The target was a GNAT family acetyltransferase from Weissella, possibly one domain of the full protein: MNLIKLKFELAKITDVNKIIKMYKSGFKELFERYHDIDTNPYMESKEVISRKIRQQNSYFFFLIYNQHEVGLIRVMTDSEDKARAKISPILILPQYQNNGFAQSALFHIENKFSNVKEWNIDTIKQETKLLHLYTKSGYTLTSQPELHIKNGMDLVFLTKYV

The starting binder was a nanobody (VHH): QVKLQESGGGLVQPGESLTLSCAVSVRFFFFMNLGWYRQAPGKQREMVASITGNTDTIYLDSVKGRFTVSRDNTKNTVKLQMNSLKPEDTAIYYCNAQYEYQNLVIGYWGQGTQVTVSS

Structure prediction before any mutation:
């Protein structure tokens, strides 16, 4: 598999508006499909994003390819067990989708957090393209039962051990 | 789905201590926000203490310095150490766990454990 080289640039508090703009662009289709203002980051406020940037053990990275910001990834690490982390979210801007950037980001983020041995991600079960991406990247469904949000929208939990 | 089981309640004298414990049956415990709430007879439920995944804590003013919330991510437990108990601390104490999915906060509650401080 040819892995695209990505540069990870840590977001700063001055990047809040940039992250909001990326959220609106990257999550617009999901918002329209599910009409879910409460669970979709599409409507996430400046205040909430600012809090998430300042939060310890929470890291936003811009995904850079040939000097273009193609998306972002957020990593949350466990304060009591540095070997555990969660990705929430990963997004690729619409114009860059289907070019392997998400798969490459998932692979390369492991090298940036080489002490992490357990990676966690959640997603909507009905988003079969995302489930396929995560499975191909080595993630497997956990024994945790799915969480029903509403009709047609069930949350599932995946884990990868490295 | 998510099960929370409180323990450690009971009847005590003023000035004594109790430790409440709550076991949370999930694999994603480490990034949940956890807390303790209480409800006394005839009163509204109130937050007593909360602890985030990065161990930031918030306390009700009337319990600051007497109560300590802590978490153990390896045992999936949250505890409330209650010192210098007073009759006004008498209440049912509820464990609360909150999972953030993007913008949504999904909350889970235990069944509660009674704490009674005799007068």
């Amino acid at each position: 598999m040819n892995l695209i080289k990505l540069k990870f640039e840590l977001a700063k508090i001055t990047d809040v508006n940039k992250i909001i703009k990326m959220y609106k662009s990257g999550f617009k289709e999901l918002f329209e499909r599910y009409h879910d203002i409460d669970t979709n980051p599409y409507m996430e406020s400046k205040e909430v994003i600012s809090r998430k940037i300042r939060q310890q053990n929470s890291y936003f990275f811009f995904l850079i390819y040939n000097q273009h910001e193609v998306g972002l990834i957020r990593v949350m690490t466990d304060s009591e067990d540095k070997a555990r982390a969660k990705i929430s979210p990963i997004l690729i801007l619409p114009q860059y989708q289907n070019n392997g950037f998400a798969q490459s980001a998932l692979f390369h983020i492991e090298n940036k957090f080489s002490n992490v041995k357990e990676w966690n991600i959640d997603t909507i079960k009905q988003e079969t393209k995302l489930l396929h991406l995560y499975t191909k990247s080595g993630y497997t469904l956990t024994s945790q039962p799915e969480l029903h949000i509403k009709n047609g929208m069930d949350l599932v939990f995946l884990t990868k051990y490295v | 789905q998510v099960k929370l089981q409180e323990s450690g309640g009971g009847l005590v004298q003023p000035g004594e201590s109790l430790t409440l414990s709550c076991a949370v049956s999930v694999r994603f415990f480490f990034f949940m926000n956890l807390g303790w709430y209480r409800q006394a007879p005839g009163k509204q439920r109130e937050m007593v203490a909360s602890i985030t995944g990065n161990t930031d804590t918030i306390y009700l003013d009337s319990v600051k310095g007497r109560f300590t919330v802590s978490r153990d991510n390896t045992k999936n437990t949250v505890k409330l150490q209650m010192n210098s108990l007073k009759p006004e601390d008498t209440a049912i104490y509820y464990c609360n766990a909150q999972y953030e999915y993007q913008n949504l906060v999904i909350g889970y509650w235990g069944q509660g454990t009674q704490v009674t401080v005799s007068s």

The site spanned target strands bearing Lys86, Asp122 and Phe157, along with neighboring helices and loops. The binder's CDR1 lay against target Arg84, Lys86 and Gln144, while CDR3 reached from target Asp122 and Leu155 to Thr39. Numbering is sequential along each chain and follows no antibody scheme, and all substitutions were in the binder. The structures were modeled, and every statement about binding is a computed prediction, not a measurement.

The first candidate changed Asn54 to Asp in CDR2, for a predicted gain. Asparagine had only grazed a target loop, whereas aspartate rested against its Gln55 and Asn57 and hydrogen-bonded to the Gln56 backbone. A carboxylate is a good hydrogen bond acceptor, which may have helped seat CDR2. This candidate became the working design.

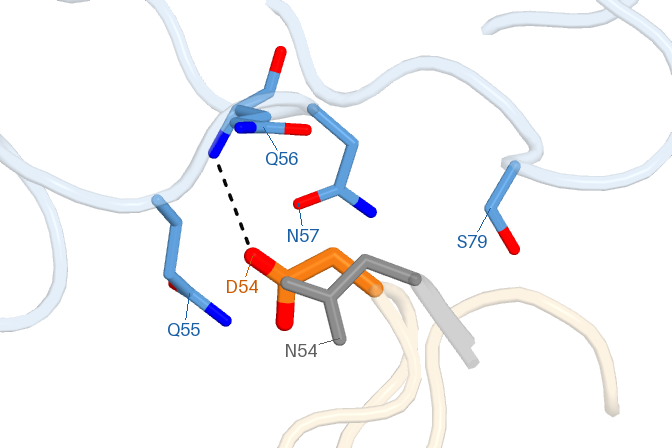
Binder Asn54 (gray) to Asp (orange), with target Gln55, Gln56, Asn57 and Ser79 in blue. Each close-up shows one of several predicted models, with close polar atoms joined by dashes; the text follows the consensus of the predictions, so the two can differ.

Combining Arg27 to Tyr, Phe28 to Ser, Thr52 to Ser and Thr55 to Leu was predicted to be damaging. Tyrosine lacked the arginine's hydrogen bonds to target Gln144, Thr159 and Tyr161, and Ser28 gave up the ring's packing against target Gln144, Leu147 and Phe157. The two CDR2 positions had little contact to lose, so CDR1 was the likelier cause.

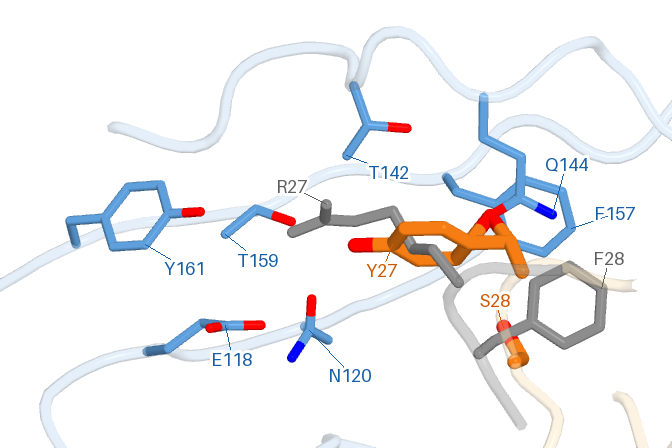
Arg27 to Tyr and Phe28 to Ser, with target Gln144, Phe157, Thr159 and Tyr161.

Ile106 to Leu in CDR3 left predicted binding about the same and was not kept. Both isomers lay against target Ile149, suggesting that either shape suited this hydrophobic contact.

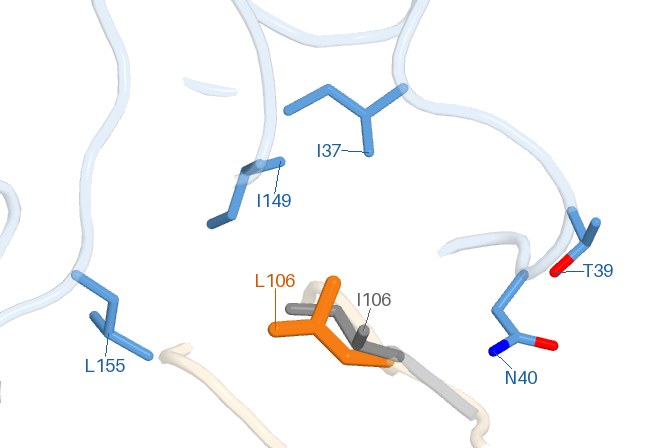
Ile106 to Leu, with target Thr39, Ile149 and Leu155.

Val105 to Ile gave a predicted loss. The larger side chain traded target Asn40 for Met43, and binder Glu100 came near the like charge of target Glu44. In CDR2, Asp54 exchanged its hydrogen bond to target Gln56 for one to Ser79. These indirect changes may have mattered more than the added carbon itself.

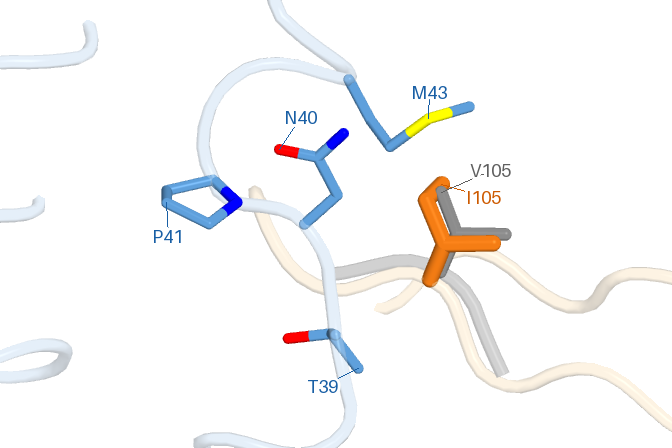
Val105 to Ile, with target Thr39, Asn40, Pro41 and Met43.

With Phe31 to Lys, the nanobody was expected to be a much weaker binder. The ring had rested on target Met76 and Lys86, but lysine lay against Phe157, and binder Arg27 lost hydrogen bonds to target Gln144 and Tyr161. A positive charge introduced near target Lys86 plausibly disturbed CDR1.

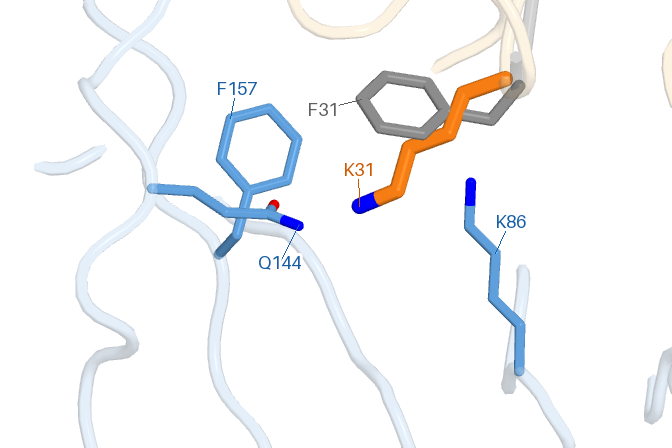
Phe31 to Lys, with target Lys86, Gln144 and Phe157 and the old binder overlaid on the new pose.

Leu104 to Met in CDR3 was predicted to be damaging. Leucine had only brushed target Tyr34, Tyr42 and Met153, while methionine settled against Thr39 and Met153. However, binder Tyr101 came away from target Leu30, and binder Asn103 from target Phe27, which may have outweighed the new packing.

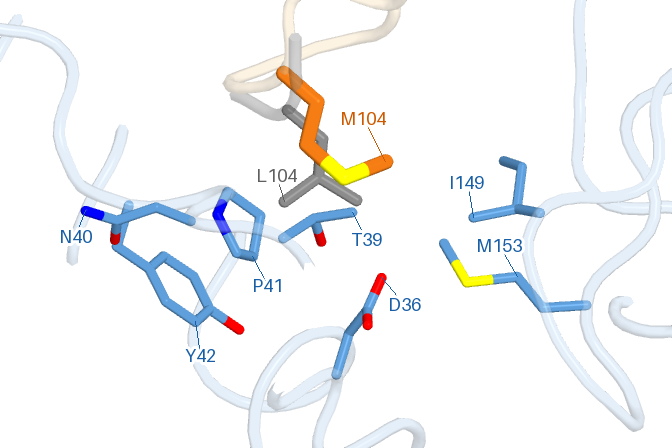
Leu104 to Met, with target Thr39, Tyr42 and Met153.

A candidate carrying Arg27 to Leu, Phe28 to Leu, Ile106 to Leu and Tyr108 to Glu showed a predicted loss. Leu27 retained a backbone hydrogen bond to target Gln144, but its hydrocarbon side chain could not replace the bonds to Thr159 and Tyr161. Leu28 still met target Phe157 but no longer Leu147, and Glu108 made no lasting contact. Since Leu106 had been tolerated alone, the other substitutions were the likelier source.

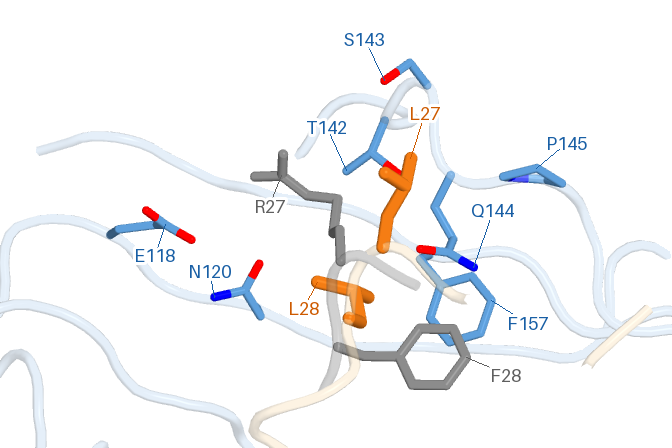
Arg27 to Leu and Phe28 to Leu, with target Thr142, Gln144 and Phe157.

Together, Phe28 to Thr, Gly53 to Ser, Ile58 to Asn and Gln102 to Gly were predicted to be advantageous. Thr28 kept the contact with target Phe157 and added hydrogen bonds to Gln144, while Ser53 gained one to target Asn57. Position 58 stayed clear of the target, and Gly102 gave up the glutamine's packing against target Phe27 and Leu30. The binder moved, and its Glu100 formed a salt bridge with target Arg51. The small hydroxyl side chains may have suited their polar neighbors, but no single substitution could be credited. All four entered the working design.

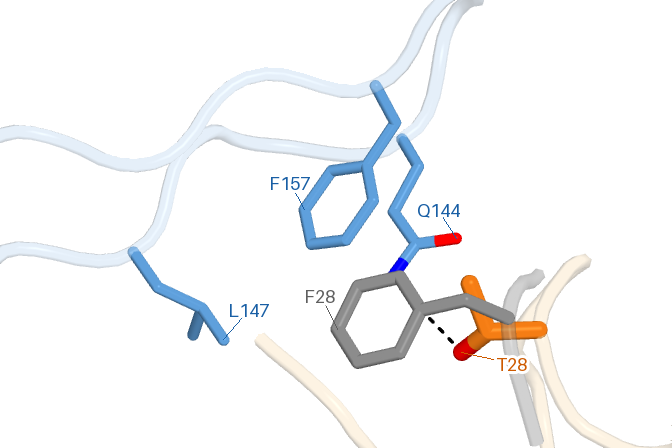
Phe28 to Thr, with target Gln144, Leu147 and Phe157.

Asp54 to Glu brought a large predicted loss. Glutamate still lay against target Gln55 and Asn57 but missed the hydrogen bond to the Gln56 backbone, and binder Ser53 lost its bond to target Asn57. With the charge unchanged, the extra methylene probably spoiled the fit to this loop.

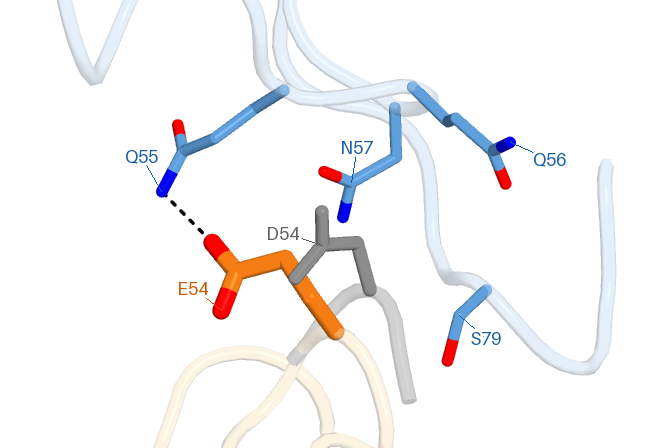
Asp54 to Glu, with target Gln55, Gln56, Asn57 and Ser79.

The candidate with Phe31 to Gly and Asn33 to Asp was expected to be a stronger binder. Glycine gave up the ring's contacts with target Ala85, Lys86 and Asn120, and Asp33 only just reached target Gln55, so the local contacts did not explain the result. The nanobody settled differently, losing the Thr28 bonds to target Gln144 but gaining backbone hydrogen bonds from Ser25 to target Gln144 and from Arg27 to target Arg84. Glycine may have let CDR1 rearrange without the charge that lysine had brought, although its effect was not separated from that of Asp33. Both were carried forward.

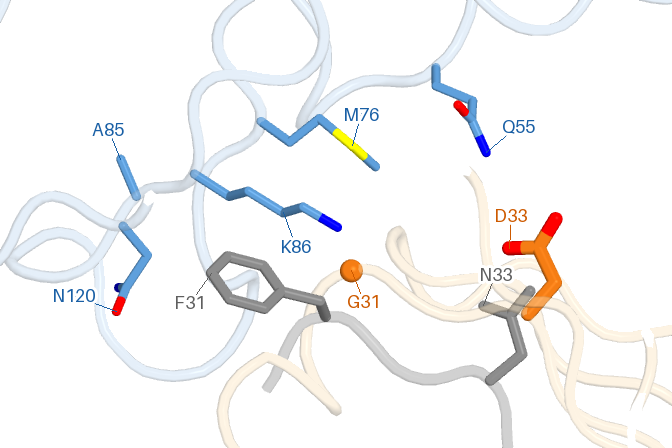
Phe31 to Gly and Asn33 to Asp, with target Gln55, Met76, Ala85, Lys86 and Asn120.

Leu104 to Ile with Val105 to Ile was predicted to be tolerated, and the working design stayed as it was. Ile104 kept the contact with target Leu30 and added Thr39, while binder Ile106 lost its own contact with that threonine. Position 105 went from marginal contact to none, which may explain why isoleucine appeared less costly here than in the earlier pose.

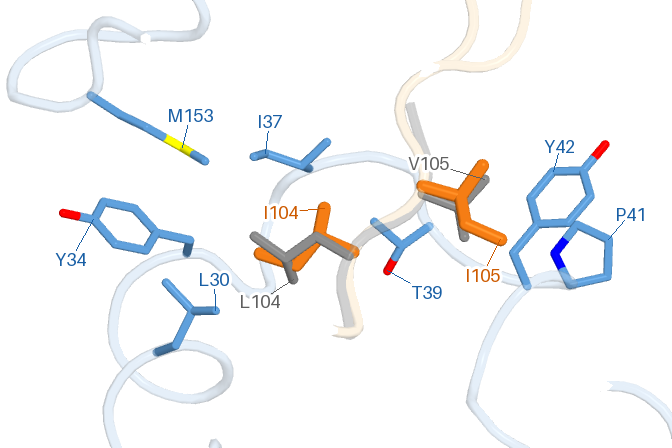
Leu104 to Ile and Val105 to Ile, with target Leu30, Thr39 and Pro41.

Pairing Asp33 to Ser with Asn103 to Arg was predicted to be severely damaging. Arginine formed a salt bridge with target Asp38 and bonded to the Ile37 backbone, but it left Tyr23 and Phe27, where asparagine had rested. Ser33 made no persistent contact. In the altered pose, binder Arg27 lost its bond to target Asn120 and approached the positive charge of Arg84. The new salt bridge may therefore have come at the expense of CDR1, though either substitution could have contributed.

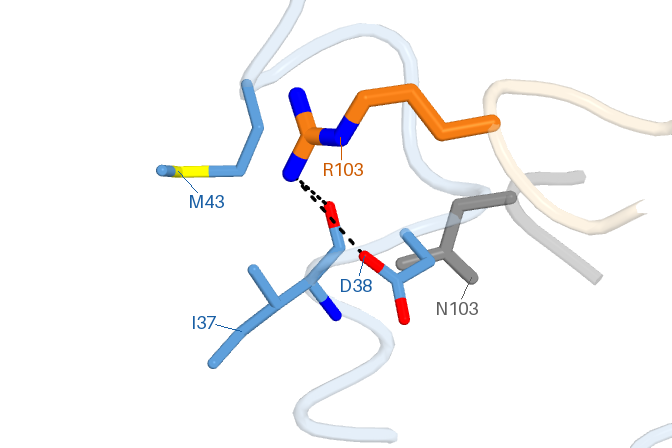
Asn103 to Arg, with target Ile37, Asp38 and Met43 and the old binder overlaid on the new pose.

Glu100 to Ala in CDR3 produced a large predicted loss. Glutamate had formed salt bridges with target Lys52 and Arg74, and alanine reached neither. The binder also shifted, losing the backbone bonds from Ser25 to target Gln144 and from Arg27 to target Arg84. This single substitution suggested that the charge pairing helped hold the whole pose.

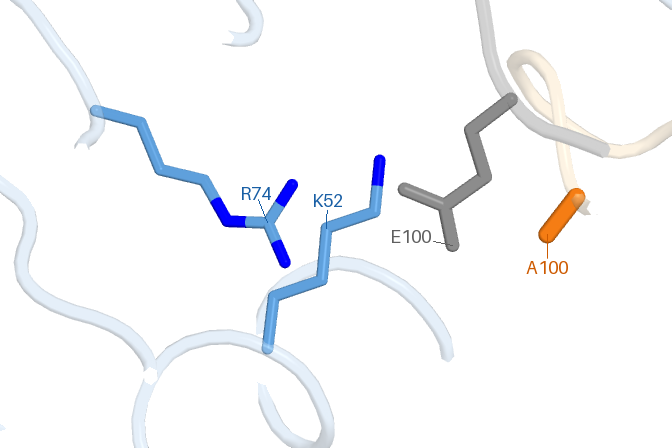
Glu100 to Ala, with target Lys52 and Arg74.

With Arg27 to Asp, Asp54 to Asn, Glu100 to Arg and Tyr108 to Pro, the candidate was expected to be a far weaker binder. It could not be placed reliably on the target, so its contacts were unknown. In the working design, Arg27 paired with target Glu118, and Glu100 with target Lys52 and Arg74. Reversing both charges would plausibly turn those attractions into repulsions.

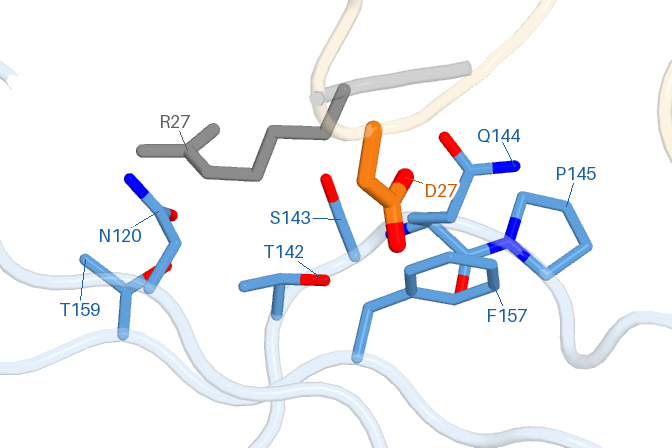
Arg27 to Asp, with target Asn120, Thr142, Gln144 and Thr159 and the candidate overlaid on the earlier pose.

The combination of Phe30 to Val, Tyr99 to Glu, Gly102 to Lys and Leu104 to Phe gave a large predicted loss and no dependable model of the complex. Phe30 had lain among target Thr77, Asp78 and Arg84 to Lys86, a surface that valine would probably cover poorly. Tyr99 had hydrogen-bonded to target Asp122 and rested on Leu155 and Phe157, so glutamate would remove a ring and put two acids together. Neither explanation was tested separately.

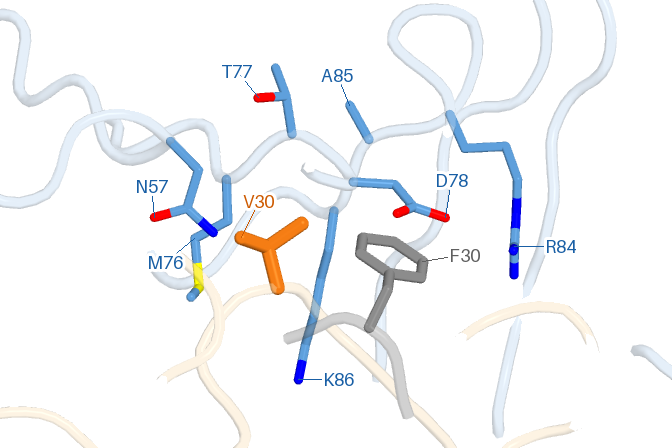
Phe30 to Val, with target Thr77, Asp78, Arg84, Ala85 and Lys86 and the candidate overlaid on the earlier pose.

Asp33 to Asn, Asp54 to Gly, Tyr99 to Gly and Tyr101 to Arg were jointly predicted to be damaging. Gly54 lacked the bond to target Gln56, and Gly99 kept none of the tyrosine's contacts. Tyr101 had packed against target Leu30, Asp122 to Ile124 and Leu155 and bonded to the Ile124 backbone, whereas arginine lay on Phe157 near the like charge of Lys86. Removing both rings from this partly hydrophobic patch probably contributed.

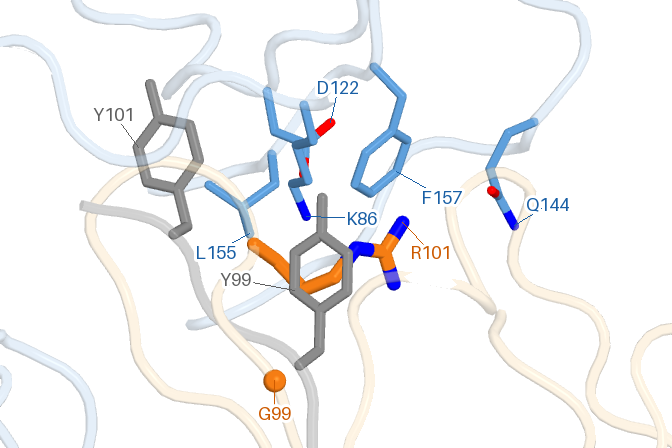
Tyr101 to Arg and Tyr99 to Gly, with target Lys86, Asp122, Leu155 and Phe157 and the old binder overlaid on the new pose.

Thr55 to Leu in CDR2 was predicted to be neutral and was not adopted. Leucine leaned on target Ser79, which threonine had only skimmed, but a small polar residue presumably offered it little hydrophobic surface.

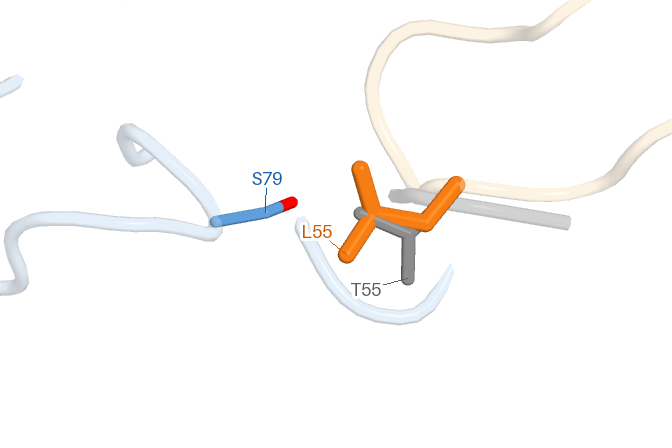
Thr55 to Leu, with target Ser79.

Leu104 to Trp with Tyr108 to Arg left predicted binding essentially unchanged, and neither was kept. Tryptophan extended the contact with target Leu30 to Thr39, Pro41 and Met153, and arginine bonded to the backbone of target His148. Binder Tyr101 meanwhile lost its contact with target Leu30, which may have offset these additions.

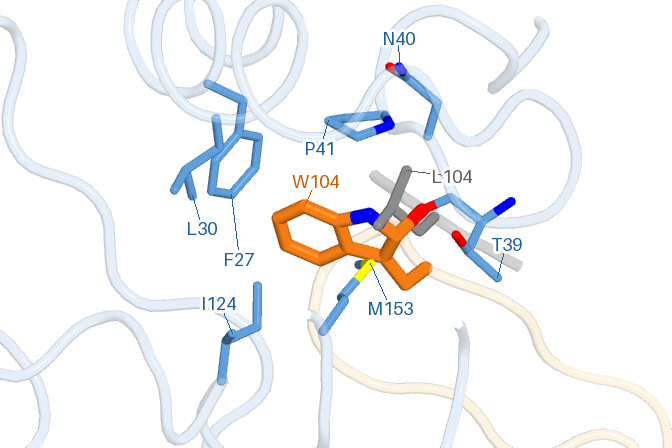
Leu104 to Trp, with target Leu30, Thr39, Pro41 and Met153.

The best design overall carried Phe28 to Thr, Phe31 to Gly, Asn33 to Asp, Gly53 to Ser, Asn54 to Asp, Ile58 to Asn and Gln102 to Gly. Its interface was modeled with confidence, and it was expected to be a much stronger binder than the starting nanobody.

Its sequence was: QVKLQESGGGLVQPGESLTLSCAVSVRTFFGMDLGWYRQAPGKQREMVASITSDTDTNYLDSVKGRFTVSRDNTKNTVKLQMNSLKPEDTAIYYCNAQYEYGNLVIGYWGQGTQVTVSS

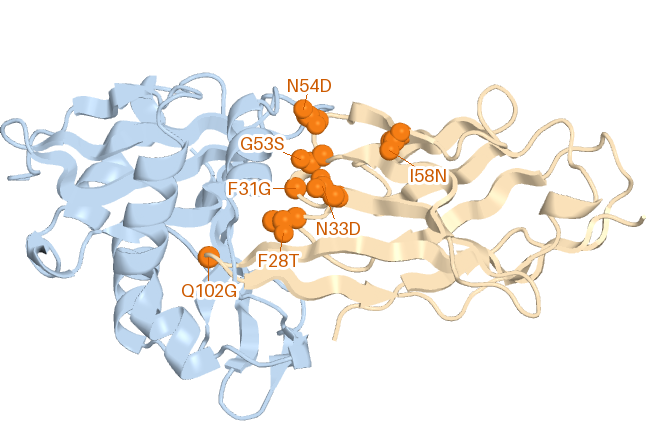
The final complex, with the target in pale blue, the binder in pale orange and the side chains that differ from the start as orange spheres.

The predictions favored a binder with well-placed charges in all three CDRs. Single substitutions gave the clearest support to Glu100, facing target Lys52 and Arg74, and to Asp54, which suited the target's Gln55 to Asn57 loop better than either the neutral amide or the longer acid. Contacts and combined substitutions also supported Arg27, which paired with target Glu118 and hydrogen-bonded to Asn120, Thr159 and Tyr161. The same kind of evidence favored aromatic rings, with Phe30 against target Arg84 to Lys86, and Tyr99 and Tyr101 around target Asp122 and Leu155. Small residues at binder positions 28, 31, 53 and 102 accompanied predicted gains, though only as parts of groups.

The predictions disfavored lysine at binder position 31, along with combinations that replaced Arg27, removed those rings or put arginine at 100, 101 or 103. Positions 55, 104, 106 and 108 accepted some substitutions, but extra contacts there brought no predicted gain, and changes at 104 and 105 could unsettle other contacts. Overall, the models favored preserving the charged and aromatic anchors over adding bulk around them.